# Mutating a nanobody against ribosomal protein bS16

The surface this nanobody covered was largely helical, a patch where lysines and glutamines sat among hydrophobic side chains. It belonged to bS16, a protein of the bacterial small ribosomal subunit.

Target sequence: MGVRIRLRRAGKTNAPFYQIIVADARAPRDGKFIEKLGYYDPRNENLHIKMDRLQEWVKKGAQLSNPVKVLVKRWQKEKGETSKEEVRNDEGTD

The starting binder was a 114-residue nanobody (VHH): QVQLVESGGGLVQAEGSLRLSCLVSGDVDEYYTAGWYRQAPGKQREFVARIDFLGNLNYADSVRGRFTISKDNSKKTLYLQMGSLQPEDTAVYYCRLVSLGIYWGQGTQVTVSS

The predicted pose of the binder on its target:
Amino acid sequence: MGVRIRLRRAGKTNAPFYQIIVADARAPRDGKFIEKLGYYDPRNENLHIKMDRLQEWVKKGAQLSNPVKVLVKRWQKEKGETSKEEVRNDEGTD
Amino acid sequence: QVQLVESGGGLVQAEGSLRLSCLVSGDVDEYYTAGWYRQAPGKQREFVARIDFLGNLNYADSVRGRFTISKDNSKKTLYLQMGSLQPEDTAVYYCRLVSLGIYWGQGTQVTVSS
Repeated sequence: MGVRIRLRRAGKTNAPFYQIIVADARAPRDGKFIEKLGYYDPRNENLHIKMDRLQEWVKKGAQLSNPVKVLVKRWQKEKGETSKEEVRNDEGTD
Repeated sequence: QVQLVESGGGLVQAEGSLRLSCLVSGDVDEYYTAGWYRQAPGKQREFVARIDFLGNLNYADSVRGRFTISKDNSKKTLYLQMGSLQPEDTAVYYCRLVSLGIYWGQGTQVTVSS
């Protein structure tokens, strides 16, 4: 049975806010979800992901949607930059 | 639960080449960013190269064009092909992986003689 980790839009019409959710692949986009893993606010670029929970779902076969893959990559970049005290020249070109 | 083991370091003449390997073991899924860092004596650890799980590559300006990062998911191994080596490349090279956490290898010494 397919499980996906995807975005669910929330917030106001002109002020989108995204929840990162685990849902059955057959569930409607705006329907029930199994678990909320975090959020992304594009206005201030705030990102929060419960990565331990995400990893557990991936181990169980959950598939990341493409937008979630981009957010996970970004989360990993920000996490790597949080340890900057040990790495001074983290200025690789994108 | 994730371990990184570097190998392939050694002594090499200037303008020579070397290939570093980093074996990734333990409980890690496919969604990670990995890279190489280096630390010369008396200096801070610095970024060398990075590859993310989407296939994007990044290099420090000092190594661009000379070094190539790659990975082989079937062998769970990250590589750094180093060409046109100079004495300034002498350092301990560390493999780094970012997934749920941040993991480092113990490092492998690269010494480039003039």

Every structure here was computed, and every binding outcome was judged from those models rather than measured. Residues are numbered sequentially along each chain, not by an antibody scheme. Each mutant was made from the best design so far, called the parent.

## R96→E

The binder's R96, in CDR3, lay against target G80 and hydrogen-bonded to its backbone and to S83. Predicted affinity fell sharply with glutamate, and no reliable pose emerged. Arginine can donate hydrogen bonds to a backbone carbonyl, a job the shorter, negative glutamate probably could not take over.

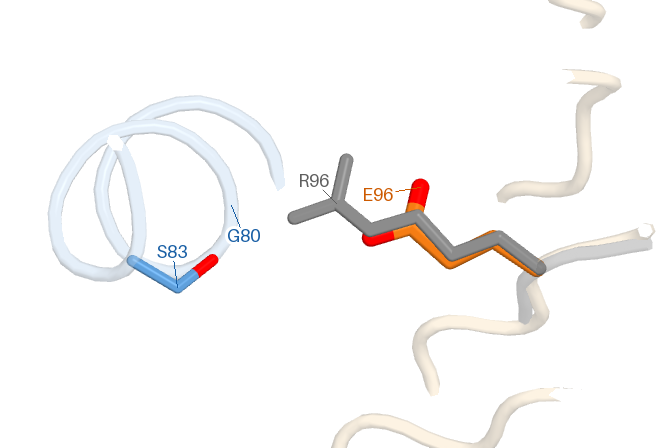
R96→E laid onto the parent's pose near G80 and S83, with the old side chain gray, the new one orange and target residues blue. Throughout, dashed lines are the polar contacts of just the one model drawn; the text goes by what most predictions agree on, which may be fewer bonds.

## D27→E/S99→R

In CDR1, D27 formed a salt bridge with target K59, while CDR3's S99 only grazed target W75, Q76 and K79. Against the parent, this mutant was predicted to lose heavily, and it had no dependable pose. A bulky arginine may have crowded the interface, but the two mutations could not be separated.

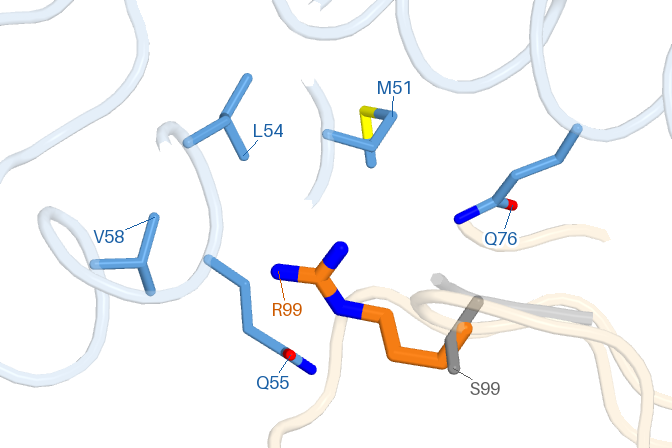
S99→R laid onto the parent's pose near target M51, Q55 and Q76.

## L100→S

CDR3's L100 rested on target M51, D52 and Q55. The serine mutant was predicted to bind more readily and became the parent.

S100 still touched target M51 and D52, and now hydrogen-bonded to that aspartate and to Q55. A small hydroxyl probably suited these polar neighbors better than leucine did. Elsewhere, binder V98 gained a backbone hydrogen bond to target Q76, while binder Q44 left target R88 and the binder's own D52 lost its salt bridge to target K73.

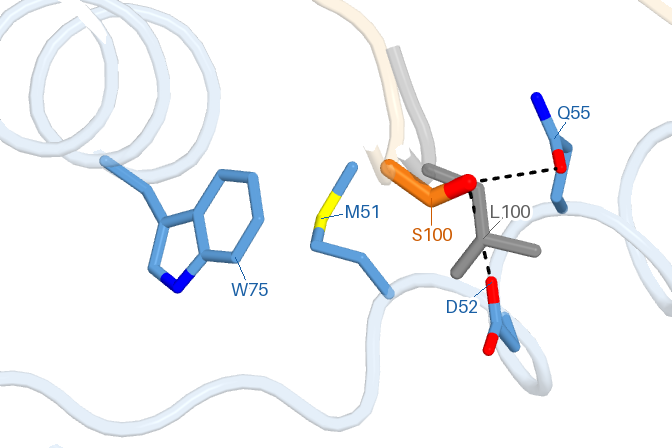
L100→S beside target M51, D52, Q55 and W75.

## Y31→L

Y31, in CDR1, leaned on target V58, L64 and K69, and its backbone hydrogen-bonded to Q76. Modelled affinity dropped steeply with leucine, leaving no trustworthy pose. In this parent's arrangement, the smaller side chain may have failed to cover the surface the ring had spanned.

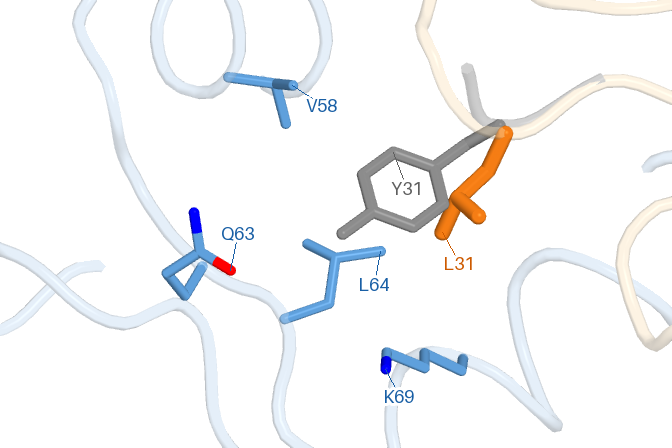
Y31→L laid onto the parent's pose near target V58, L64 and K69.

## N56→D

CDR2's N56 made only glancing contact with target K73. Aspartate was predicted to beat the parent and was carried forward.

D56 formed a salt bridge with K73, so adding a charge with little change in shape was the likely benefit. The pose also shifted. Binder D29 moved from target V58 to Q55, E30 settled on V58, and the backbone of Y31 bonded to Q55, which S100 released.

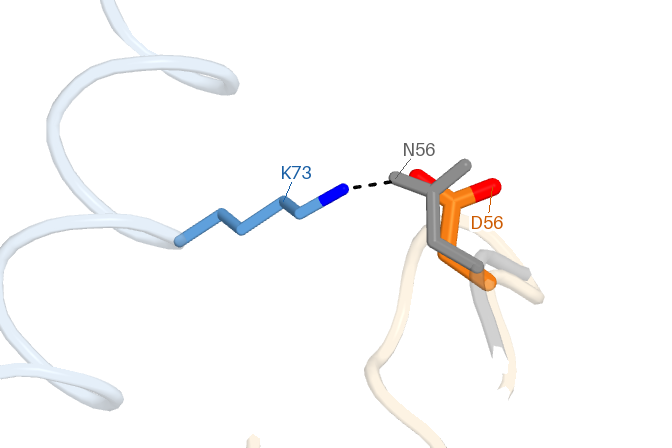
N56→D beside target K73.

## F53→D/S99→Y

F53, in CDR2, lay across target K69, V72 and K73, and S99 now had a backbone hydrogen bond to target Q76. The double mutant was expected to bind far less readily and could not be placed with confidence. Losing the ring's hydrophobic contact, adding bulk at 99, or both could have been responsible.

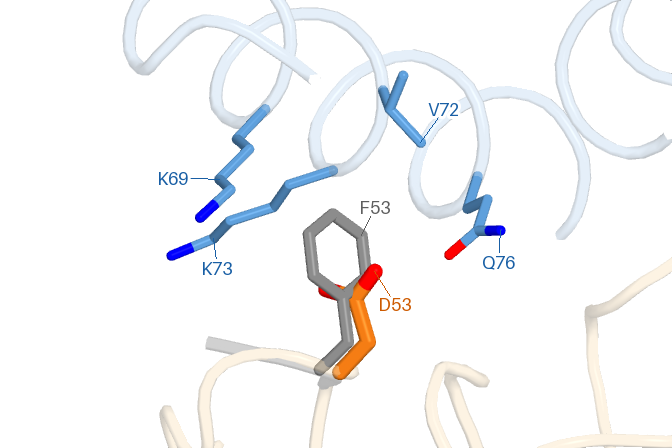
F53→D laid onto the parent's pose near target K69, V72 and K73.

## Y31→L with D56 in place

In the current parent, Y31 touched target V58 and L64 and made backbone hydrogen bonds to Q55 and Q76. Predicted affinity improved with leucine, and this mutant became the parent.

L31 kept those backbone bonds and nestled against Q55 and V58. Binder E30 gained a backbone bond to Q55, while binder L54 lost contact with target K73 and S100 lost a bond to the backbone of target M51. Only N56→D distinguished this mutant from the earlier Y31→L, so the shifted pose had probably created a site that suited leucine.

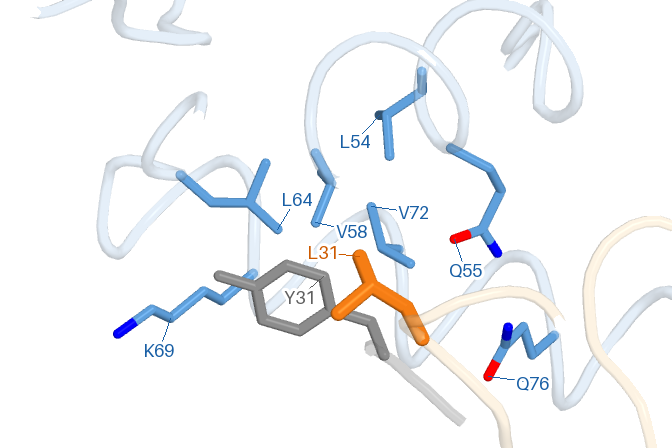
Y31→L among target Q55, V58, L64 and Q76.

## L31→I

The binder's L31 sat against target Q55 and V58, its backbone bonded to Q55 and Q76. Isoleucine was predicted to lose by a wide margin and gave no convincing pose. It is similarly hydrophobic but branches closer to the backbone, which may have disturbed the fit.

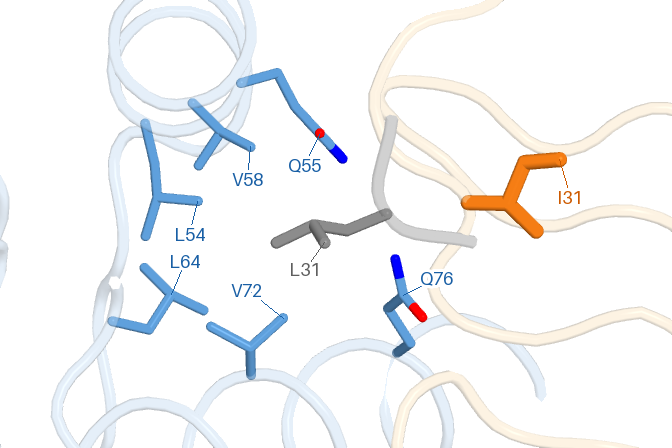
L31→I laid onto the parent's pose near target Q55, V58 and Q76.

## F53→K

This time the binder's F53, still covering target K69, V72 and K73, was changed alone. The lysine mutant was computed to bind much less readily, with no credible pose. It probably gave up useful packing on the valine and the lysines' hydrocarbon stems, while bringing like charges together.

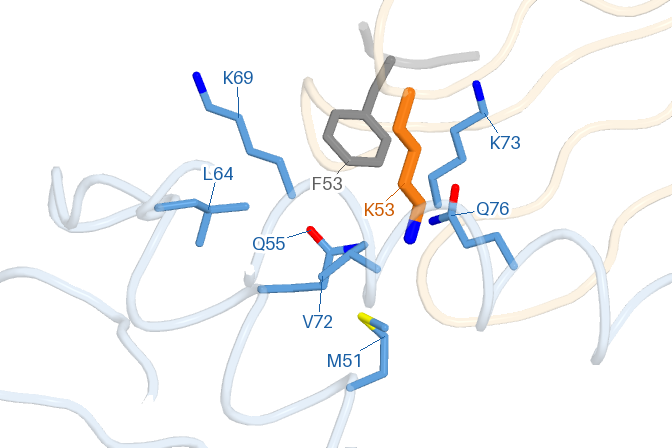
F53→K laid onto the parent's pose near target K69, V72 and K73.

## S100→G

The binder's S100 touched target M51 and D52 and hydrogen-bonded to the latter. With glycine, predicted affinity was badly compromised and the pose was uncertain. Leucine had been tolerated here without a hydroxyl, so lost packing or a floppier loop may have mattered as well as the missing bond.

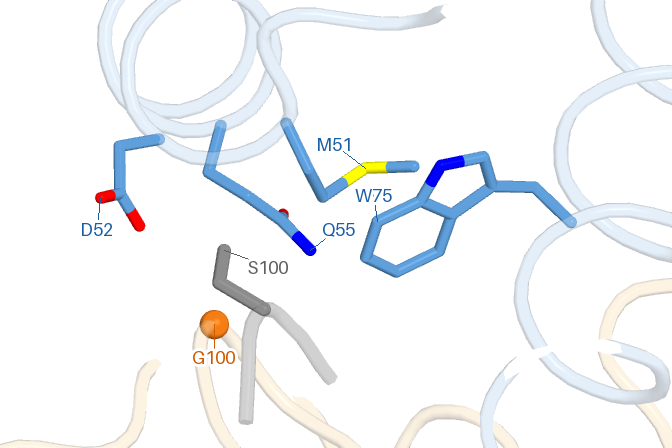
S100→G laid onto the parent's pose near target M51 and D52.

## L31→M

Methionine next replaced the binder leucine that rested on target Q55 and V58. It was predicted to trail the parent by far, and no reliable complex formed in the model. A flexible, unbranched chain may not have reproduced leucine's compact fit.

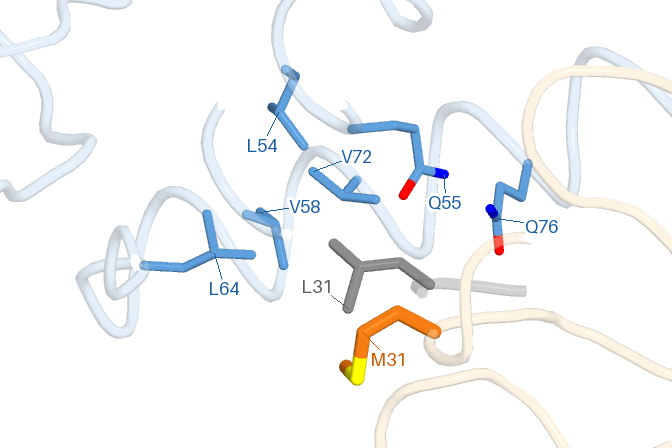
L31→M laid onto the parent's pose near target Q55, V58 and L64.

## L54→N

The binder's L54, in CDR2, lay against target K69. The asparagine mutant was expected to associate far less readily and lacked a dependable pose. Leucine probably covered the nonpolar part of the lysine in a way that a polar amide could not.

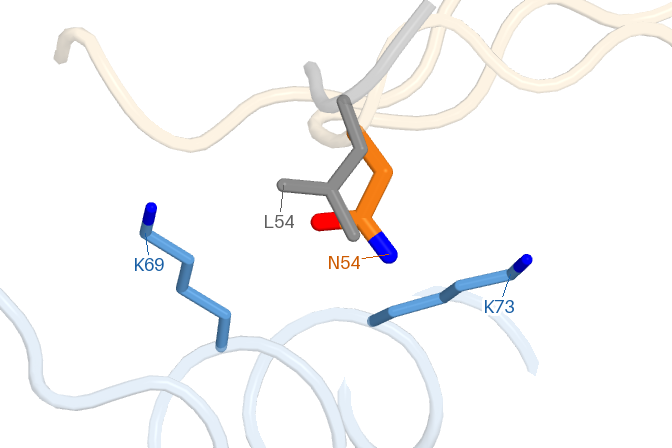
Binder L54→N laid onto the parent's pose near target K69 and K73.

## S99→I

The binder's S99 engaged target Q76 through a backbone hydrogen bond. Predicted affinity declined with isoleucine, so the parent stayed.

I99 kept that bond and added contact with target Q55, but the pose moved. Binder D27, L31 and F53 gained packing on target K59, V72 and Q76, respectively, while D29 lost Q55 and E30 lost both Q55 and V58. The extra bulk may have displaced part of CDR1, costing more than the new contacts returned.

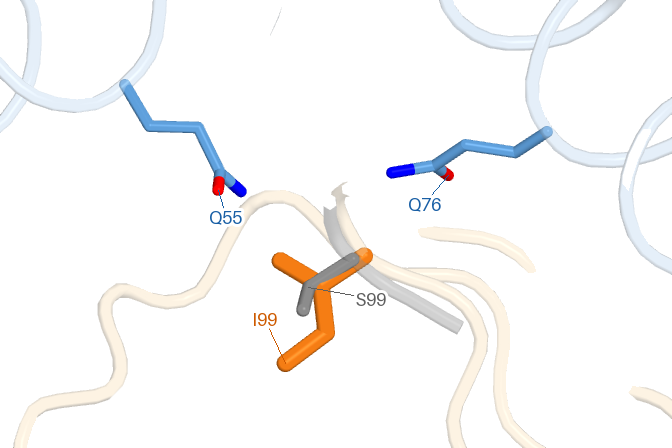
S99→I beside target Q55 and Q76.

## E30→Q

CDR1's E30 touched target V58 and K59, with a backbone hydrogen bond to Q55. Glutamine was predicted to roughly tie with the parent and was not kept. Q30 retained only the V58 contact, suggesting that neither the charge nor the lost contacts were essential.

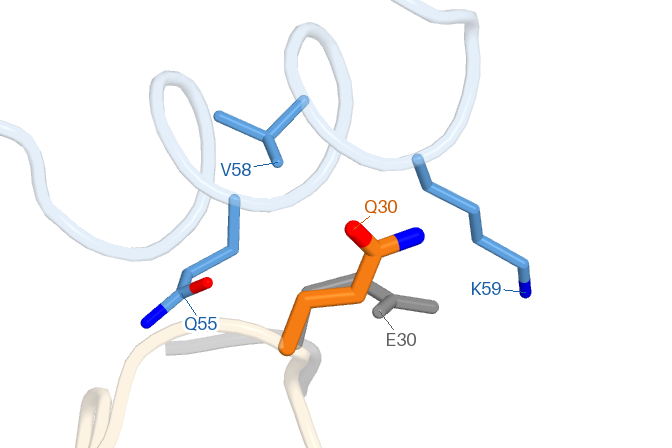
E30→Q beside target Q55, V58 and K59.

## D52→N

The binder's D52, in CDR2, lay against target K73 and had regained its salt bridge to it. The asparagine mutant was predicted to bind much less readily, and its pose was unresolved. Because the shape hardly changed, the lost charge was the likely cause, even with D56 still available.

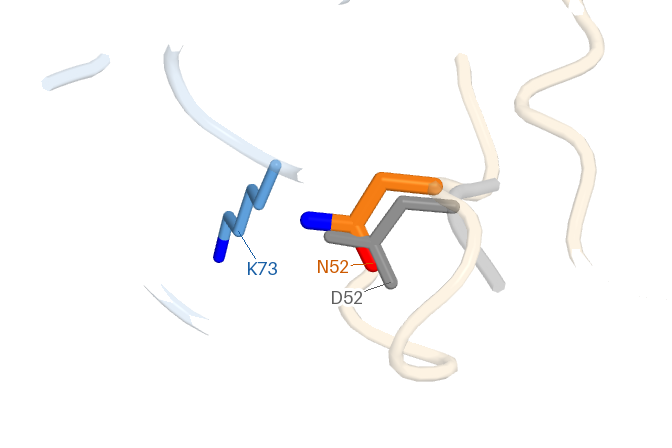
Binder D52→N laid onto the parent's pose near target K73.

## R50→D/G101→A

CDR2's R50, originally paired with target D90, now sat near the like-charged target K77. G101, in CDR3, only brushed target K79. Modelled affinity rose, and both mutations were carried forward.

D50 had no consistent target contact, and A101 still only brushed K79. The pose shifted, and binder S99 lost its backbone bond to target Q76. Relief of repulsion or a stiffer CDR3 could explain the gain, but neither mutation was tested alone.

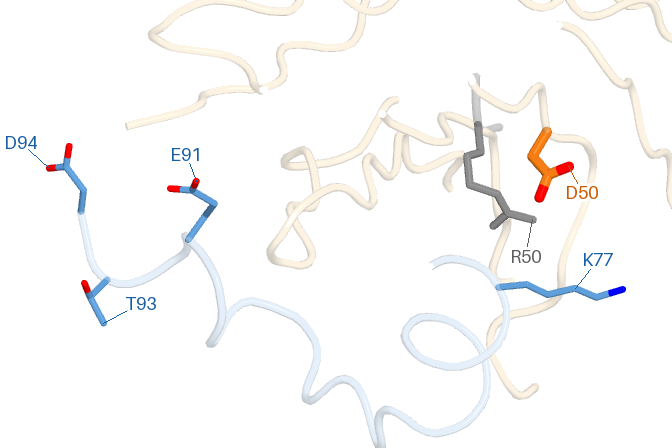
R50→D with target K77, E91, T93 and D94.

## L31→S

The binder's L31 now reached target L64 as well as Q55 and V58, still with backbone bonds to Q55 and Q76. Serine was predicted to lose heavily to the parent and yielded no trustworthy pose. It was probably too small and polar to cover V58 and L64.

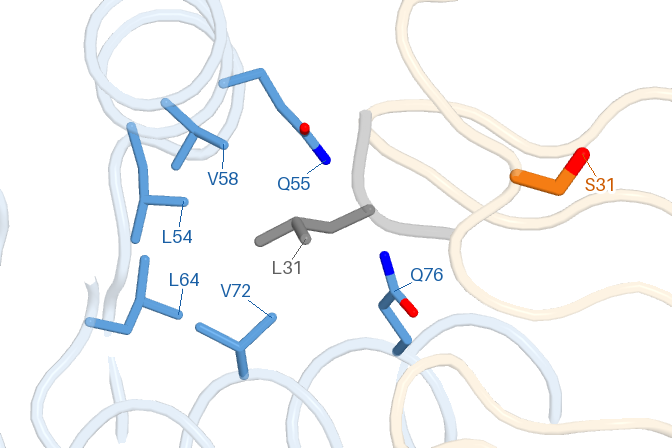
L31→S laid onto the parent's pose near target Q55, V58 and L64.

## D29→S/S100→N

CDR1's D29 rested on target Q55, while S100 touched target M51 and D52 and hydrogen-bonded to the latter. The mutant was expected to bind about as readily as the parent, which was retained.

S29 hydrogen-bonded to Q55, and N100 reproduced the serine's contacts. Binder D27 gained contacts with target K59 and L31 with V72, while E30 lost its hold on Q55, V58 and K59. These gains and losses may have cancelled.

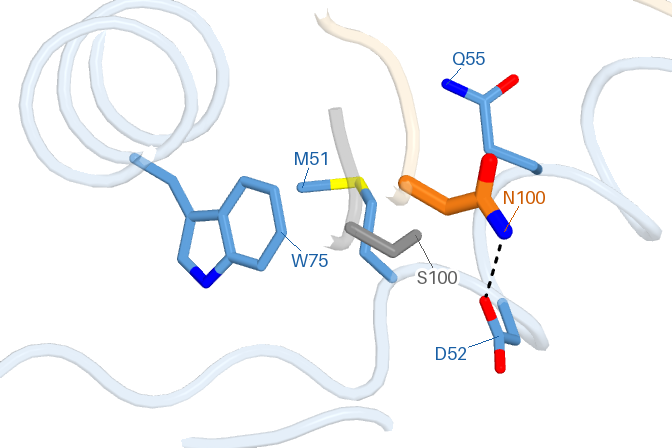
S100→N beside target M51, D52, Q55 and W75.

## What this target wants

The best design carried Y31→L/R50→D/N56→D/L100→S/G101→A. It had a confidently modelled interface and was predicted to bind far better than the starting nanobody.

Final sequence: QVQLVESGGGLVQAEGSLRLSCLVSGDVDELYTAGWYRQAPGKQREFVADIDFLGDLNYADSVRGRFTISKDNSKKTLYLQMGSLQPEDTAVYYCRLVSSAIYWGQGTQVTVSS

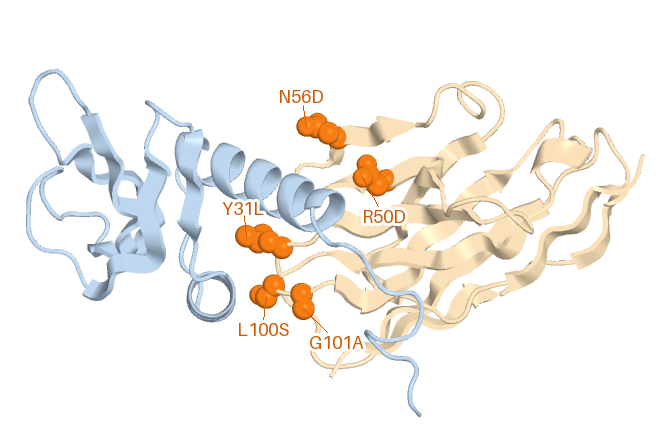
The final complex, with the target pale blue, the binder pale orange and side chains that differ from the start as orange spheres.

In CDR2, the predictions favored charge and hydrophobic cover together: aspartates at binder 52 and 56 for target K73, F53 across target K69, V72 and K73, and leucine at binder 54 against K69. They argued against neutralizing 52, putting lysine at 53 or putting asparagine at 54. Aspartate at 50 and alanine at 101 were favored as a pair, possibly by removing a positive charge near target K77.

In CDR1, they favored leucine at 31 against target Q55, V58 and L64, but only once D56 was present. Isoleucine, methionine and serine were poor substitutes. Position 30 tolerated glutamine. Binder D27 paired with target K59 and T33 hydrogen-bonded to Q76, though neither was tested alone.

In CDR3, the models preferred arginine over glutamate at 96, beside target G80, and a small polar side chain at 100 that could hydrogen-bond to target D52. Binder V98 and I102, never mutated, covered target K79. The predictions favored avoiding glycine at 100 and keeping 99 small, since every mutant with a larger residue there fared worse.